# Designing an antibody Fv against an Aphanomyces astaci ubiquitin-like domain-containing protein

Target sequence: MFRVRVASTEIAVPLPPDASLTAGFVKQFVVESNLEIDVLPSQLRLIVKGKILADDDVVDATQTAAAPAVMHILPSEHEIQSMLAREAEAKRIHDIR

Starting Fv: VH: QVQLVQSGAEVKKPGASVKVSCKVSGYSLSDYLMHWVRQAPGKGLEWMGGFIPVYDKPIYAQKFQGRVTMTEDTSTDTAYMELSSLRSEDTAVYYCATTDKRRRRQHWFDPWGQGTLVTVSS VL: QSVVTQPPSVSAAPGQKVTISCSGSSSNLEHFAFSWYQQLPGTAPKLLIYDNNKRPSGIPDRFSGSKSGTSATLGITGLQTGDEADYYCGTWDFFRQLLVFGGGTKLTVL

Co-folded model of the target and the binder:
Amino acid sequence: MFRVRVASTEIAVPLPPDASLTAGFVKQFVVESNLEIDVLPSQLRLIVKGKILADDDVVDATQTAAAPAVMHILPSEHEIQSMLAREAEAKRIHDIR
Amino acid sequence: QVQLVQSGAEVKKPGASVKVSCKVSGYSLSDYLMHWVRQAPGKGLEWMGGFIPVYDKPIYAQKFQGRVTMTEDTSTDTAYMELSSLRSEDTAVYYCATTDKRRRRQHWFDPWGQGTLVTVSS
Amino acid sequence: QSVVTQPPSVSAAPGQKVTISCSGSSSNLEHFAFSWYQQLPGTAPKLLIYDNNKRPSGIPDRFSGSKSGTSATLGITGLQTGDEADYYCGTWDFFRQLLVFGGGTKLTVL
Repeated sequence: MFRVRVASTEIAVPLPPDASLTAGFVKQFVVESNLEIDVLPSQLRLIVKGKILADDDVVDATQTAAAPAVMHILPSEHEIQSMLAREAEAKRIHDIR
Repeated sequence: QVQLVQSGAEVKKPGASVKVSCKVSGYSLSDYLMHWVRQAPGKGLEWMGGFIPVYDKPIYAQKFQGRVTMTEDTSTDTAYMELSSLRSEDTAVYYCATTDKRRRRQHWFDPWGQGTLVTVSS
Repeated sequence: QSVVTQPPSVSAAPGQKVTISCSGSSSNLEHFAFSWYQQLPGTAPKLLIYDNNKRPSGIPDRFSGSKSGTSATLGITGLQTGDEADYYCGTWDFFRQLLVFGGGTKLTVL
């Protein structure tokens, strides 16, 4: 099992017996197997031993023997555009002052 | 209504390659994840490969690894599947089929193309 | 070796009910949704059920789906002669990292 924590939930991702498990497929498992995590796989960032993994990076159970890996949820595209709009308005107001 | 329109039937000799096209109409190809499924005469459906949300590259079923290439041209909204080193057992109807990349669960196909018969004979 | 198994054929009379099973052999399938496809003779497959039990627009409610553990069931009530087709289940095989279809079930309406 590759162990990953998403917010307050720990998810155990089964290792394929005859194939390598990648960070991308870990994200896909988290999204598609857990109904409480309502985000796209593209919003997930997998961190193992302080390193952000690329989707093609191979993982295994030894990496989470001592502690689970950490999965961060990134803002959606809508949330990013809302944040940029608020920052632009705040800057405009600041420049008037 | 999205529609998938595939290229016409082809006859090939063993050892040749075939490249089947699948044009998305009504919507942009960039909104979808394209997959390819084939069906030999009198047989069931066989998934060959496709695009999944986490990668910008297709994944291929192991049976076809090394013989299949799936590409997309977003300027023409057309997806392609090329199968090389053809054998008689590659005779089948080849379907493109797609899923909306904005959905959380993306392992079902709607719509399907009309199918392209590829016949491999000497 | 198929990850999911379907009966090769089922038959029933017009107006009757039939069920088609899709039996999974691997525990990893309990985590993923099933879909069902209808293939009328000489046509492309058509999505009938997605996300275990949901119908796309235009699919009548006499078609139903369910999942229990690693297995899925398609139910068809009020059988019509136009329902005579091949039916396929589909799901994600996480261990092989590929999409899988069942072998298909030929429905004959007598």

The site centres on the target's helical F25, F29 and E32, flanked by a proline-rich loop (P14 to P17) and an acidic stretch around D38. Binder residues are marked VH or VL and numbered sequentially along each chain, rather than by an antibody scheme. All structures and outcomes here come from computation, not experiment. Each mutant is built from the baseline, the best design so far, and compared with it.

## Mutant 1

Problem: Does VH R105Y with VL F95E improve affinity?

Solution: No, predicted affinity drops sharply, and the baseline stays. VH R105 only grazes target E32, while VL F95 rests on target P14, P16 and P17. The mutant cannot be placed reliably, but charged glutamate is probably a poor partner for those nonpolar rings.

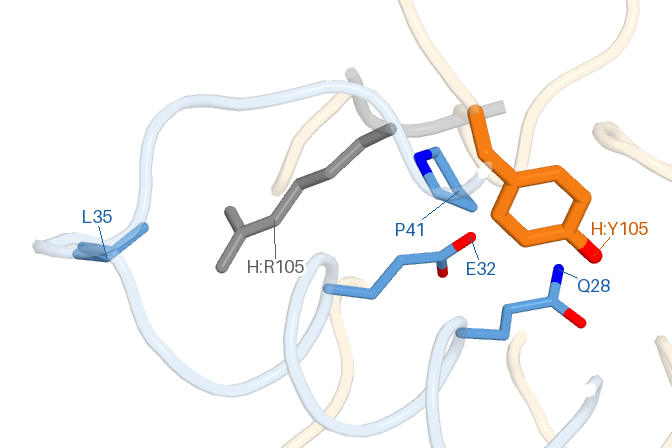
VH R105Y overlaid on the baseline pose, with the old side chain gray, the new one orange, and target Q28, E32, L35 and P41 blue. These views use one predicted model apiece and draw its polar contacts as dashes; only those that persist from model to model count as bonds in the text.

## Mutant 2

Problem: How do VH Y55F and VL Q97G affect affinity?

Solution: Predicted affinity decreases. VH Y55 hydrogen-bonds to target T22 and the backbone of target D55, and both original residues touch target F25. The replacements remove a hydroxyl and a whole side chain. With no dependable pose, neither loss can be singled out.

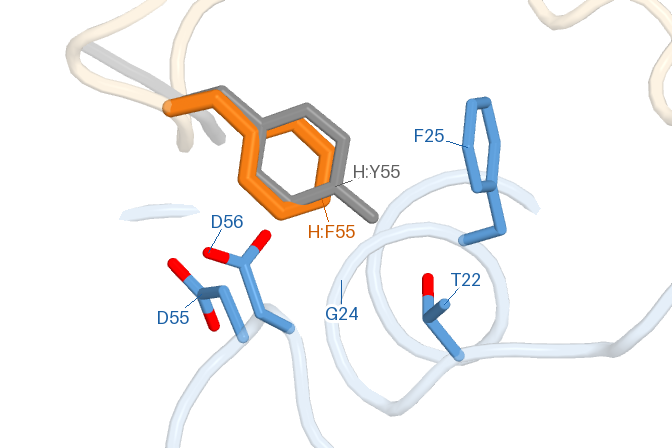
VH Y55F overlaid on the baseline pose near target T22, F25 and D55.

## Mutant 3

Problem: With VH V54S and VL Q97W, is binding increased, decreased or unchanged?

Solution: About unchanged, as modelled, so neither is kept. The tryptophan retains target F25, reaches P14 through P17 and hydrogen-bonds to the L15 backbone. The serine trades target P41 for F25. The pose shifts and VH Y55 loses its bond to target T22, so gains and losses may cancel.

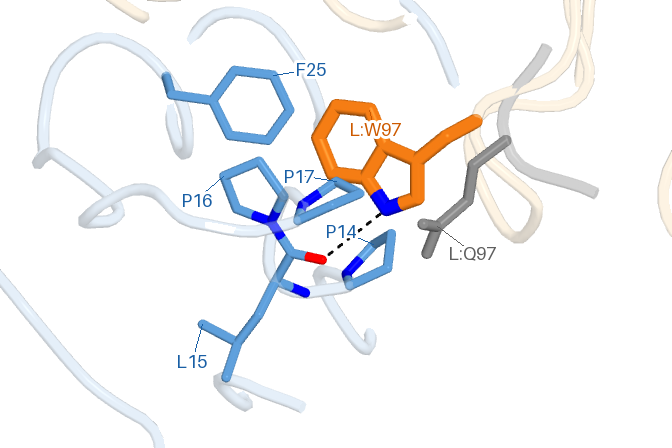
VL Q97W near target P14 to P17 and F25, with the old binder overlaid on the new pose.

## Mutant 4

Problem: What do VH Y55E and VL F95Y do to binding?

Solution: They weaken predicted binding and leave the pose uncertain. Glutamate removes a ring from target F25 and could repel target D55. Tyrosine adds a hydroxyl that may not suit the target's proline loop.

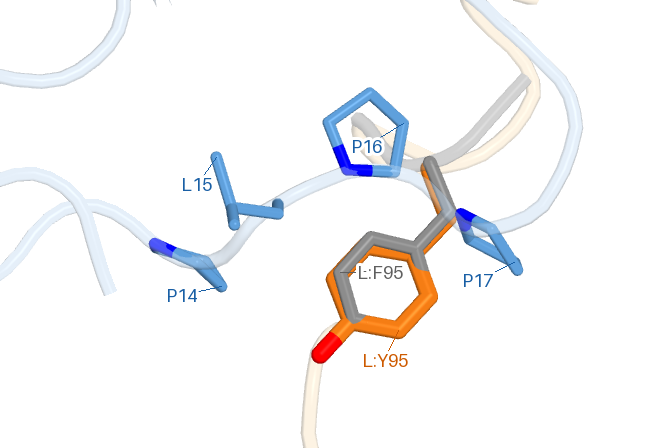
VL F95Y beside target P14 to P17.

## Mutant 5

Problem: Is binding diminished by VH Y55F with VH R105G?

Solution: No, it is predicted to be enhanced, and this becomes the baseline. VH F55 gives up tyrosine's hydrogen bonds and lies against target G24 and F25, while VH V54 gains target Q28. VH G105 just brushes target V31 and E32. Since Y55F also appears in mutant 2, its companion matters; glycine may let CDR-H3 settle more comfortably.

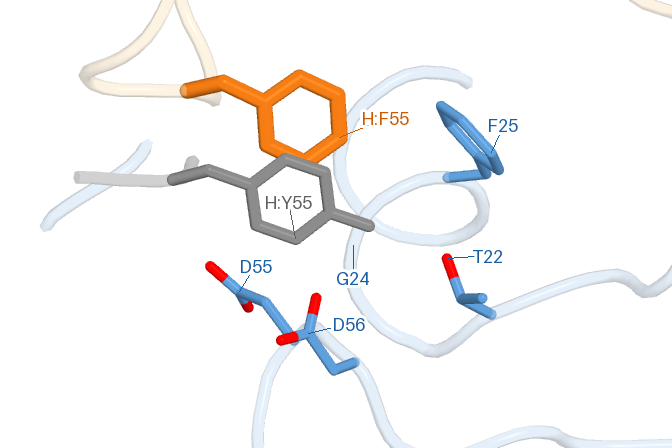
VH Y55F among target T22, G24, F25 and D55.

## Mutant 6

Problem: Would VH G105R with VL Q97N improve affinity?

Solution: No, computed affinity drops steeply. The arginine meets target V31, E32 and L35, but the shorter asparagine loses target F25. The pose shifts, taking VH V54 off target Q28 and P41. New contacts in one loop need not repay losses elsewhere.

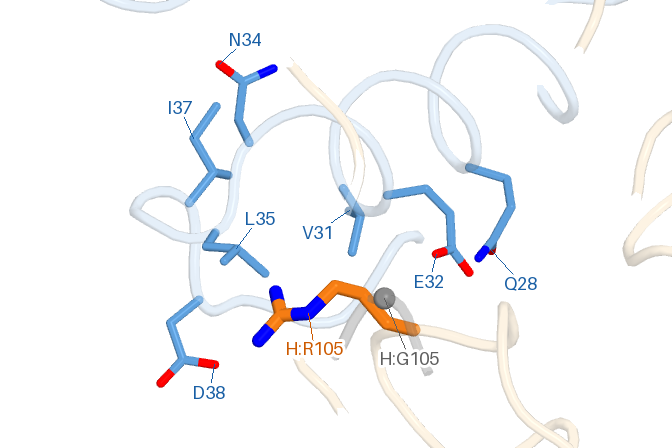
VH G105R near target V31, E32 and L35.

## Mutant 7

Problem: What effect do VL F32L and VL Q97R have on affinity?

Solution: Predicted affinity decreases greatly, and no trustworthy pose emerges. VL F32 covers target F29, E32 and S33, a surface leucine may fill less well. Arginine may also fit poorly where VL Q97 meets target F25.

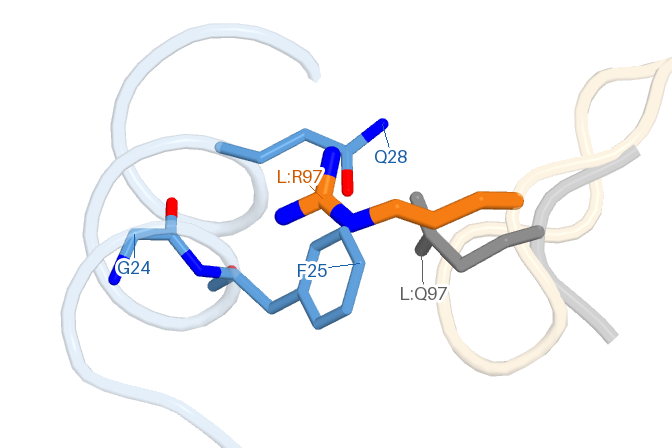
VL Q97R overlaid on the baseline pose near target G24, F25 and Q28.

## Mutant 8

Problem: Do VL F95L and VL Q97E leave binding increased, decreased or unchanged?

Solution: Greatly decreased, in the prediction. The pose is unresolved, but plausible costs are the loss of an aromatic face against target P14 through P17 and a new charge beside target F25.

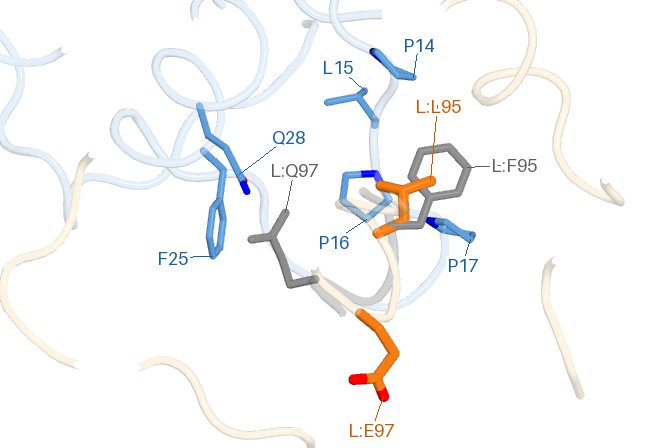
VL F95L and VL Q97E overlaid on the baseline pose near target P14 to P17 and F25.

## Mutant 9

Problem: What do VH P53L and VL F94V do to binding?

Solution: They severely weaken predicted binding, with no reliable placement. VL F94 spans a hydrophobic patch of target V13, P14, L21, F25 and F29, probably too broad for valine. Replacing VH P53, which touches target E32 and P41, may also loosen CDR-H2.

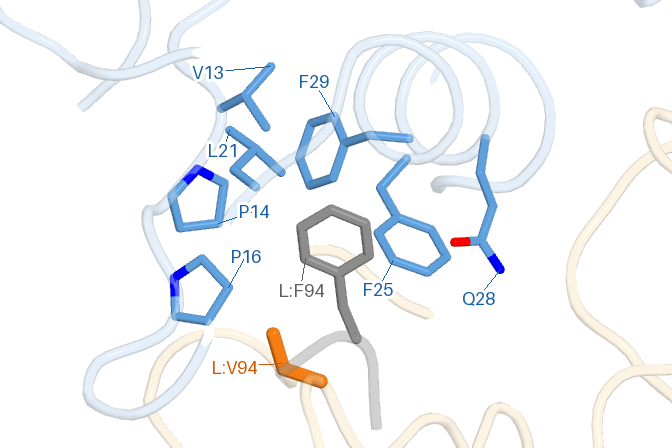
VL F94V overlaid on the baseline pose near target V13, P14, L21, F25 and F29.

## Mutant 10

Problem: Is binding diminished by VH I52V with VH F55Y?

Solution: Yes, predicted binding is diminished. Valine loses isoleucine's faint contact with target Q28. Tyrosine regains the hydrogen bond to target T22 and keeps F25, but leaves G24. Restoring that bond is not enough to make this pair favorable.

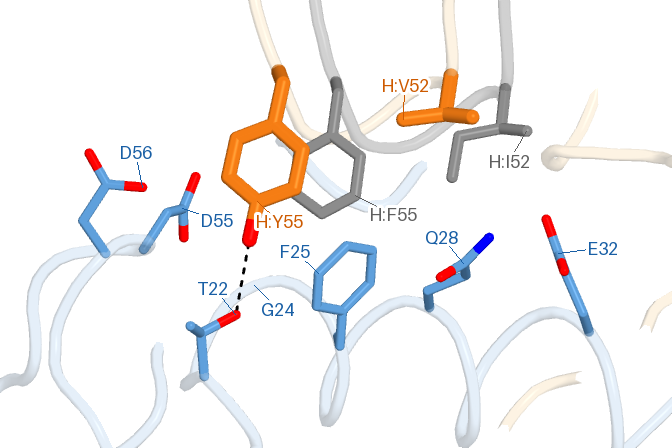
VH F55Y and VH I52V near target T22, G24, F25 and Q28.

## Mutant 11

Problem: Does VH P53M with VL F95S improve affinity?

Solution: No, expected affinity falls sharply, and the pose is in doubt. Small, polar serine probably cannot cover the target's proline loop as VL F95 does, although losing the rigidity of VH P53 could also contribute.

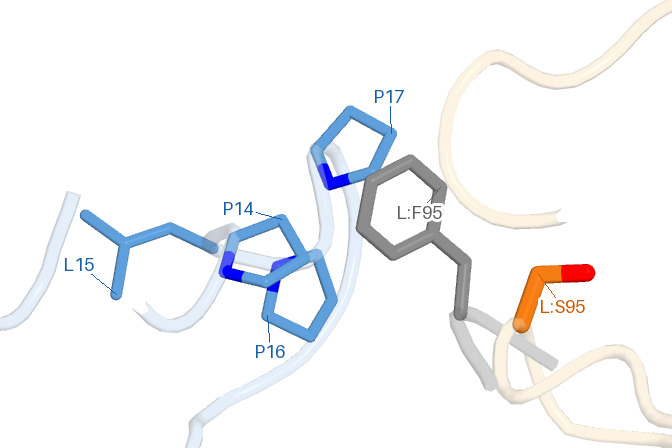
VL F95S overlaid on the baseline pose beside target P14 to P17.

## Mutant 12

Problem: How do VH I52L and VH K101R affect affinity?

Solution: Predicted affinity increases, and both join the baseline. Leucine turns a glancing contact with target Q28 into packing. Arginine just reaches target D38 and L40, whereas lysine has no stable partner. VH V54 moves from target P41 to V31 and L44, and VH D56 takes over target P41. A snugger CDR-H2 may explain the gain, but neither replacement is tested alone.

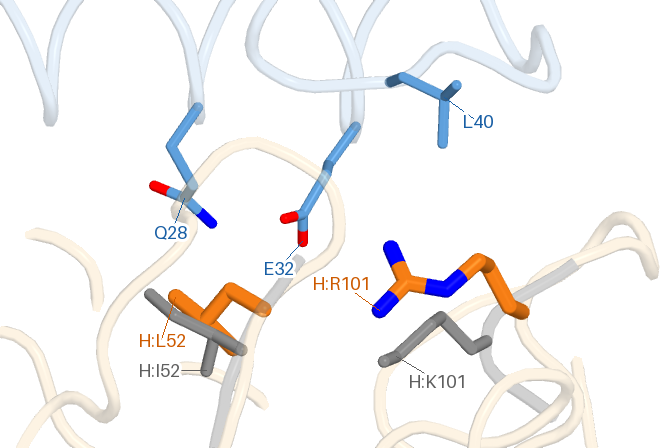
VH I52L and VH K101R near target Q28, E32 and L40.

## Mutant 13

Problem: With VH D56L and VH G105V, is binding increased, decreased or unchanged?

Solution: Decreased, as computed. Leucine fails to keep aspartate's contact with target P41, and VH L52 leaves target Q28. Valine merely skims target V31 and E32, so the added hydrophobic groups seem to find little to cover.

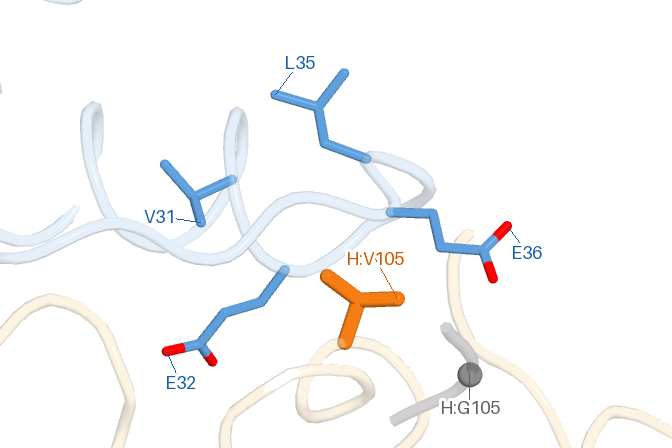
VH G105V near target V31 and E32, with the old binder overlaid on the new pose.

## Mutant 14

Problem: What do VH F55Y and VL W92F do to binding?

Solution: They greatly weaken modelled binding, and no pose is convincing. VH F55 sits on target G24 and F25, and VL W92 on target Q28. An added hydroxyl or a smaller ring could disturb that fit, even though both positions remain aromatic.

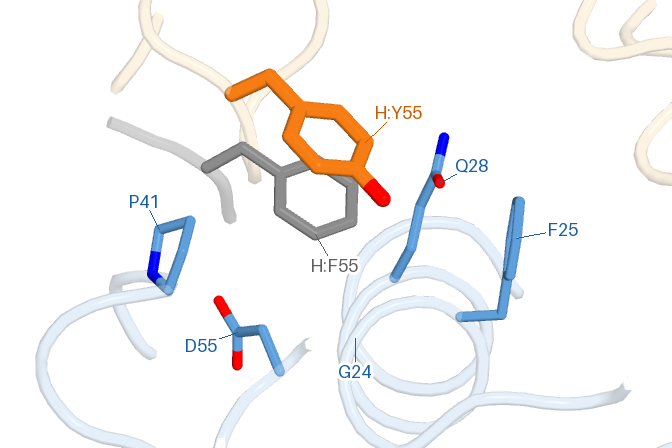
VH F55Y near target G24, F25 and Q28.

## Mutant 15

Problem: Is binding diminished by VH G105V with VL H31N?

Solution: Yes, predicted binding is much diminished. Asparagine keeps histidine's contact with target F29, and VH position 105 has no lasting contact before or after. VH L52 loses target Q28 and VH I59 loses target F25, but these changes hardly explain so large a drop.

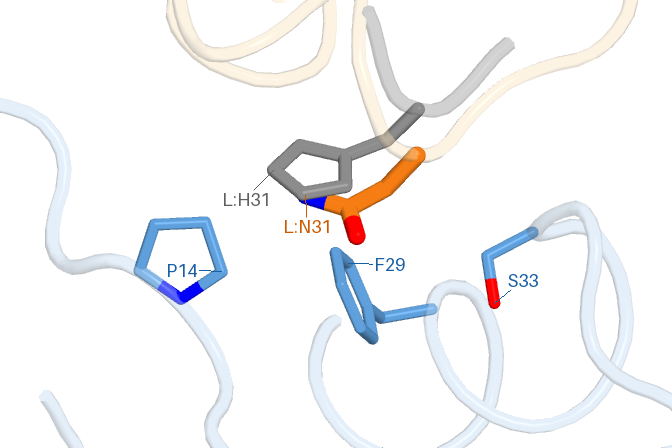
VL H31N near target P14, F29 and S33.

## Mutant 16

Problem: Would VL F32L with VL W92F improve affinity?

Solution: No, predicted affinity drops heavily. The original rings together cover target Q28, F29, E32 and S33. Smaller side chains may leave this helix underpacked, though there is no reliable pose to confirm it.

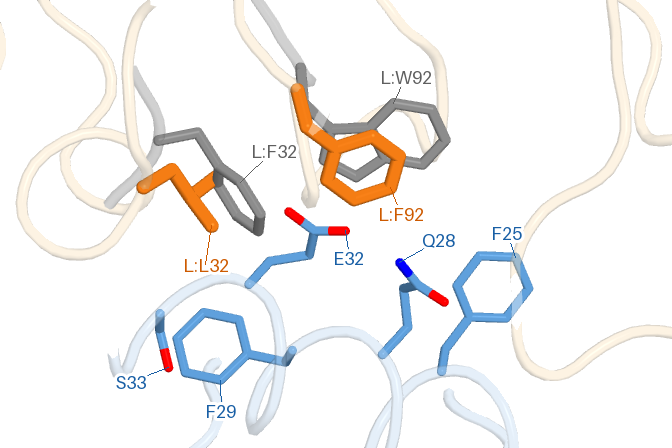
VL F32L and VL W92F overlaid on the baseline pose near target Q28, F29, E32 and S33.

## Mutant 17

Problem: What effect do VH R102N and VL H31N have on affinity?

Solution: Computed affinity decreases. VL N31 still meets target F29, but VH N102 exchanges arginine's packing against target D38 for a light touch on L40. Losing a positive charge near that acidic loop may matter, as may VH L52 slipping off target Q28.

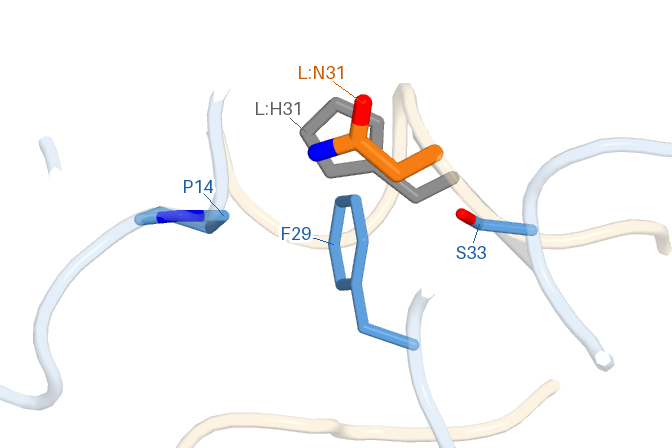
VL H31N beside target P14, F29 and S33.

## The overall best design

Mutant 12 is the best, with predicted binding far better than the start. It carries VH I52L, Y55F, K101R and R105G, and VL is unchanged.

Final Fv: VH: QVQLVQSGAEVKKPGASVKVSCKVSGYSLSDYLMHWVRQAPGKGLEWMGGFLPVFDKPIYAQKFQGRVTMTEDTSTDTAYMELSSLRSEDTAVYYCATTDRRRRGQHWFDPWGQGTLVTVSS VL: QSVVTQPPSVSAAPGQKVTISCSGSSSNLEHFAFSWYQQLPGTAPKLLIYDNNKRPSGIPDRFSGSKSGTSATLGITGLQTGDEADYYCGTWDFFRQLLVFGGGTKLTVL

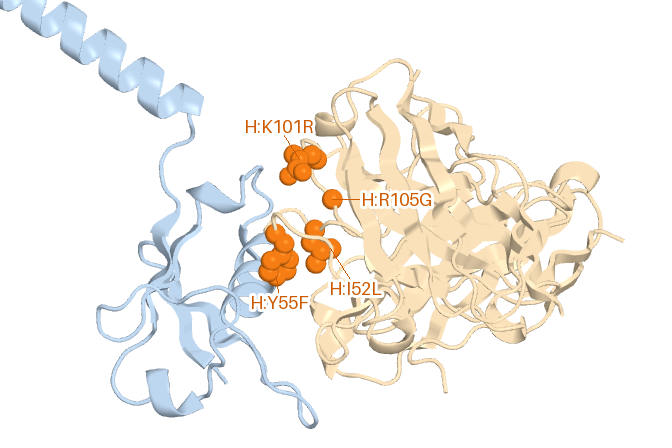
The final complex, with the target pale blue, the binder pale orange and the changed side chains as orange spheres.

## What this target wants

The predictions favor large aromatic side chains in VL: F94 on the target's hydrophobic patch, F95 on its proline loop, and F32 and W92 along its helix. They also favor retaining VL H31 and VL Q97 against target F29 and F25, respectively, though tryptophan at 97 is tolerated in one pairing.

In VH, they favor nonpolar L52, P53, V54 and F55 against the helix, D56 beside target P41, and glycine at 105. VH R101, R102 and R104 face the acidic loop, with R104 forming a salt bridge to target E36, while polar VH Q106 and H107 hydrogen-bond to target E32.

Because replacements come in pairs, individual preferences remain inferences. On that basis, the predictions disfavor shrinking the VL aromatics, placing charges against target F25 or the proline loop, and adding bulk at VH 105.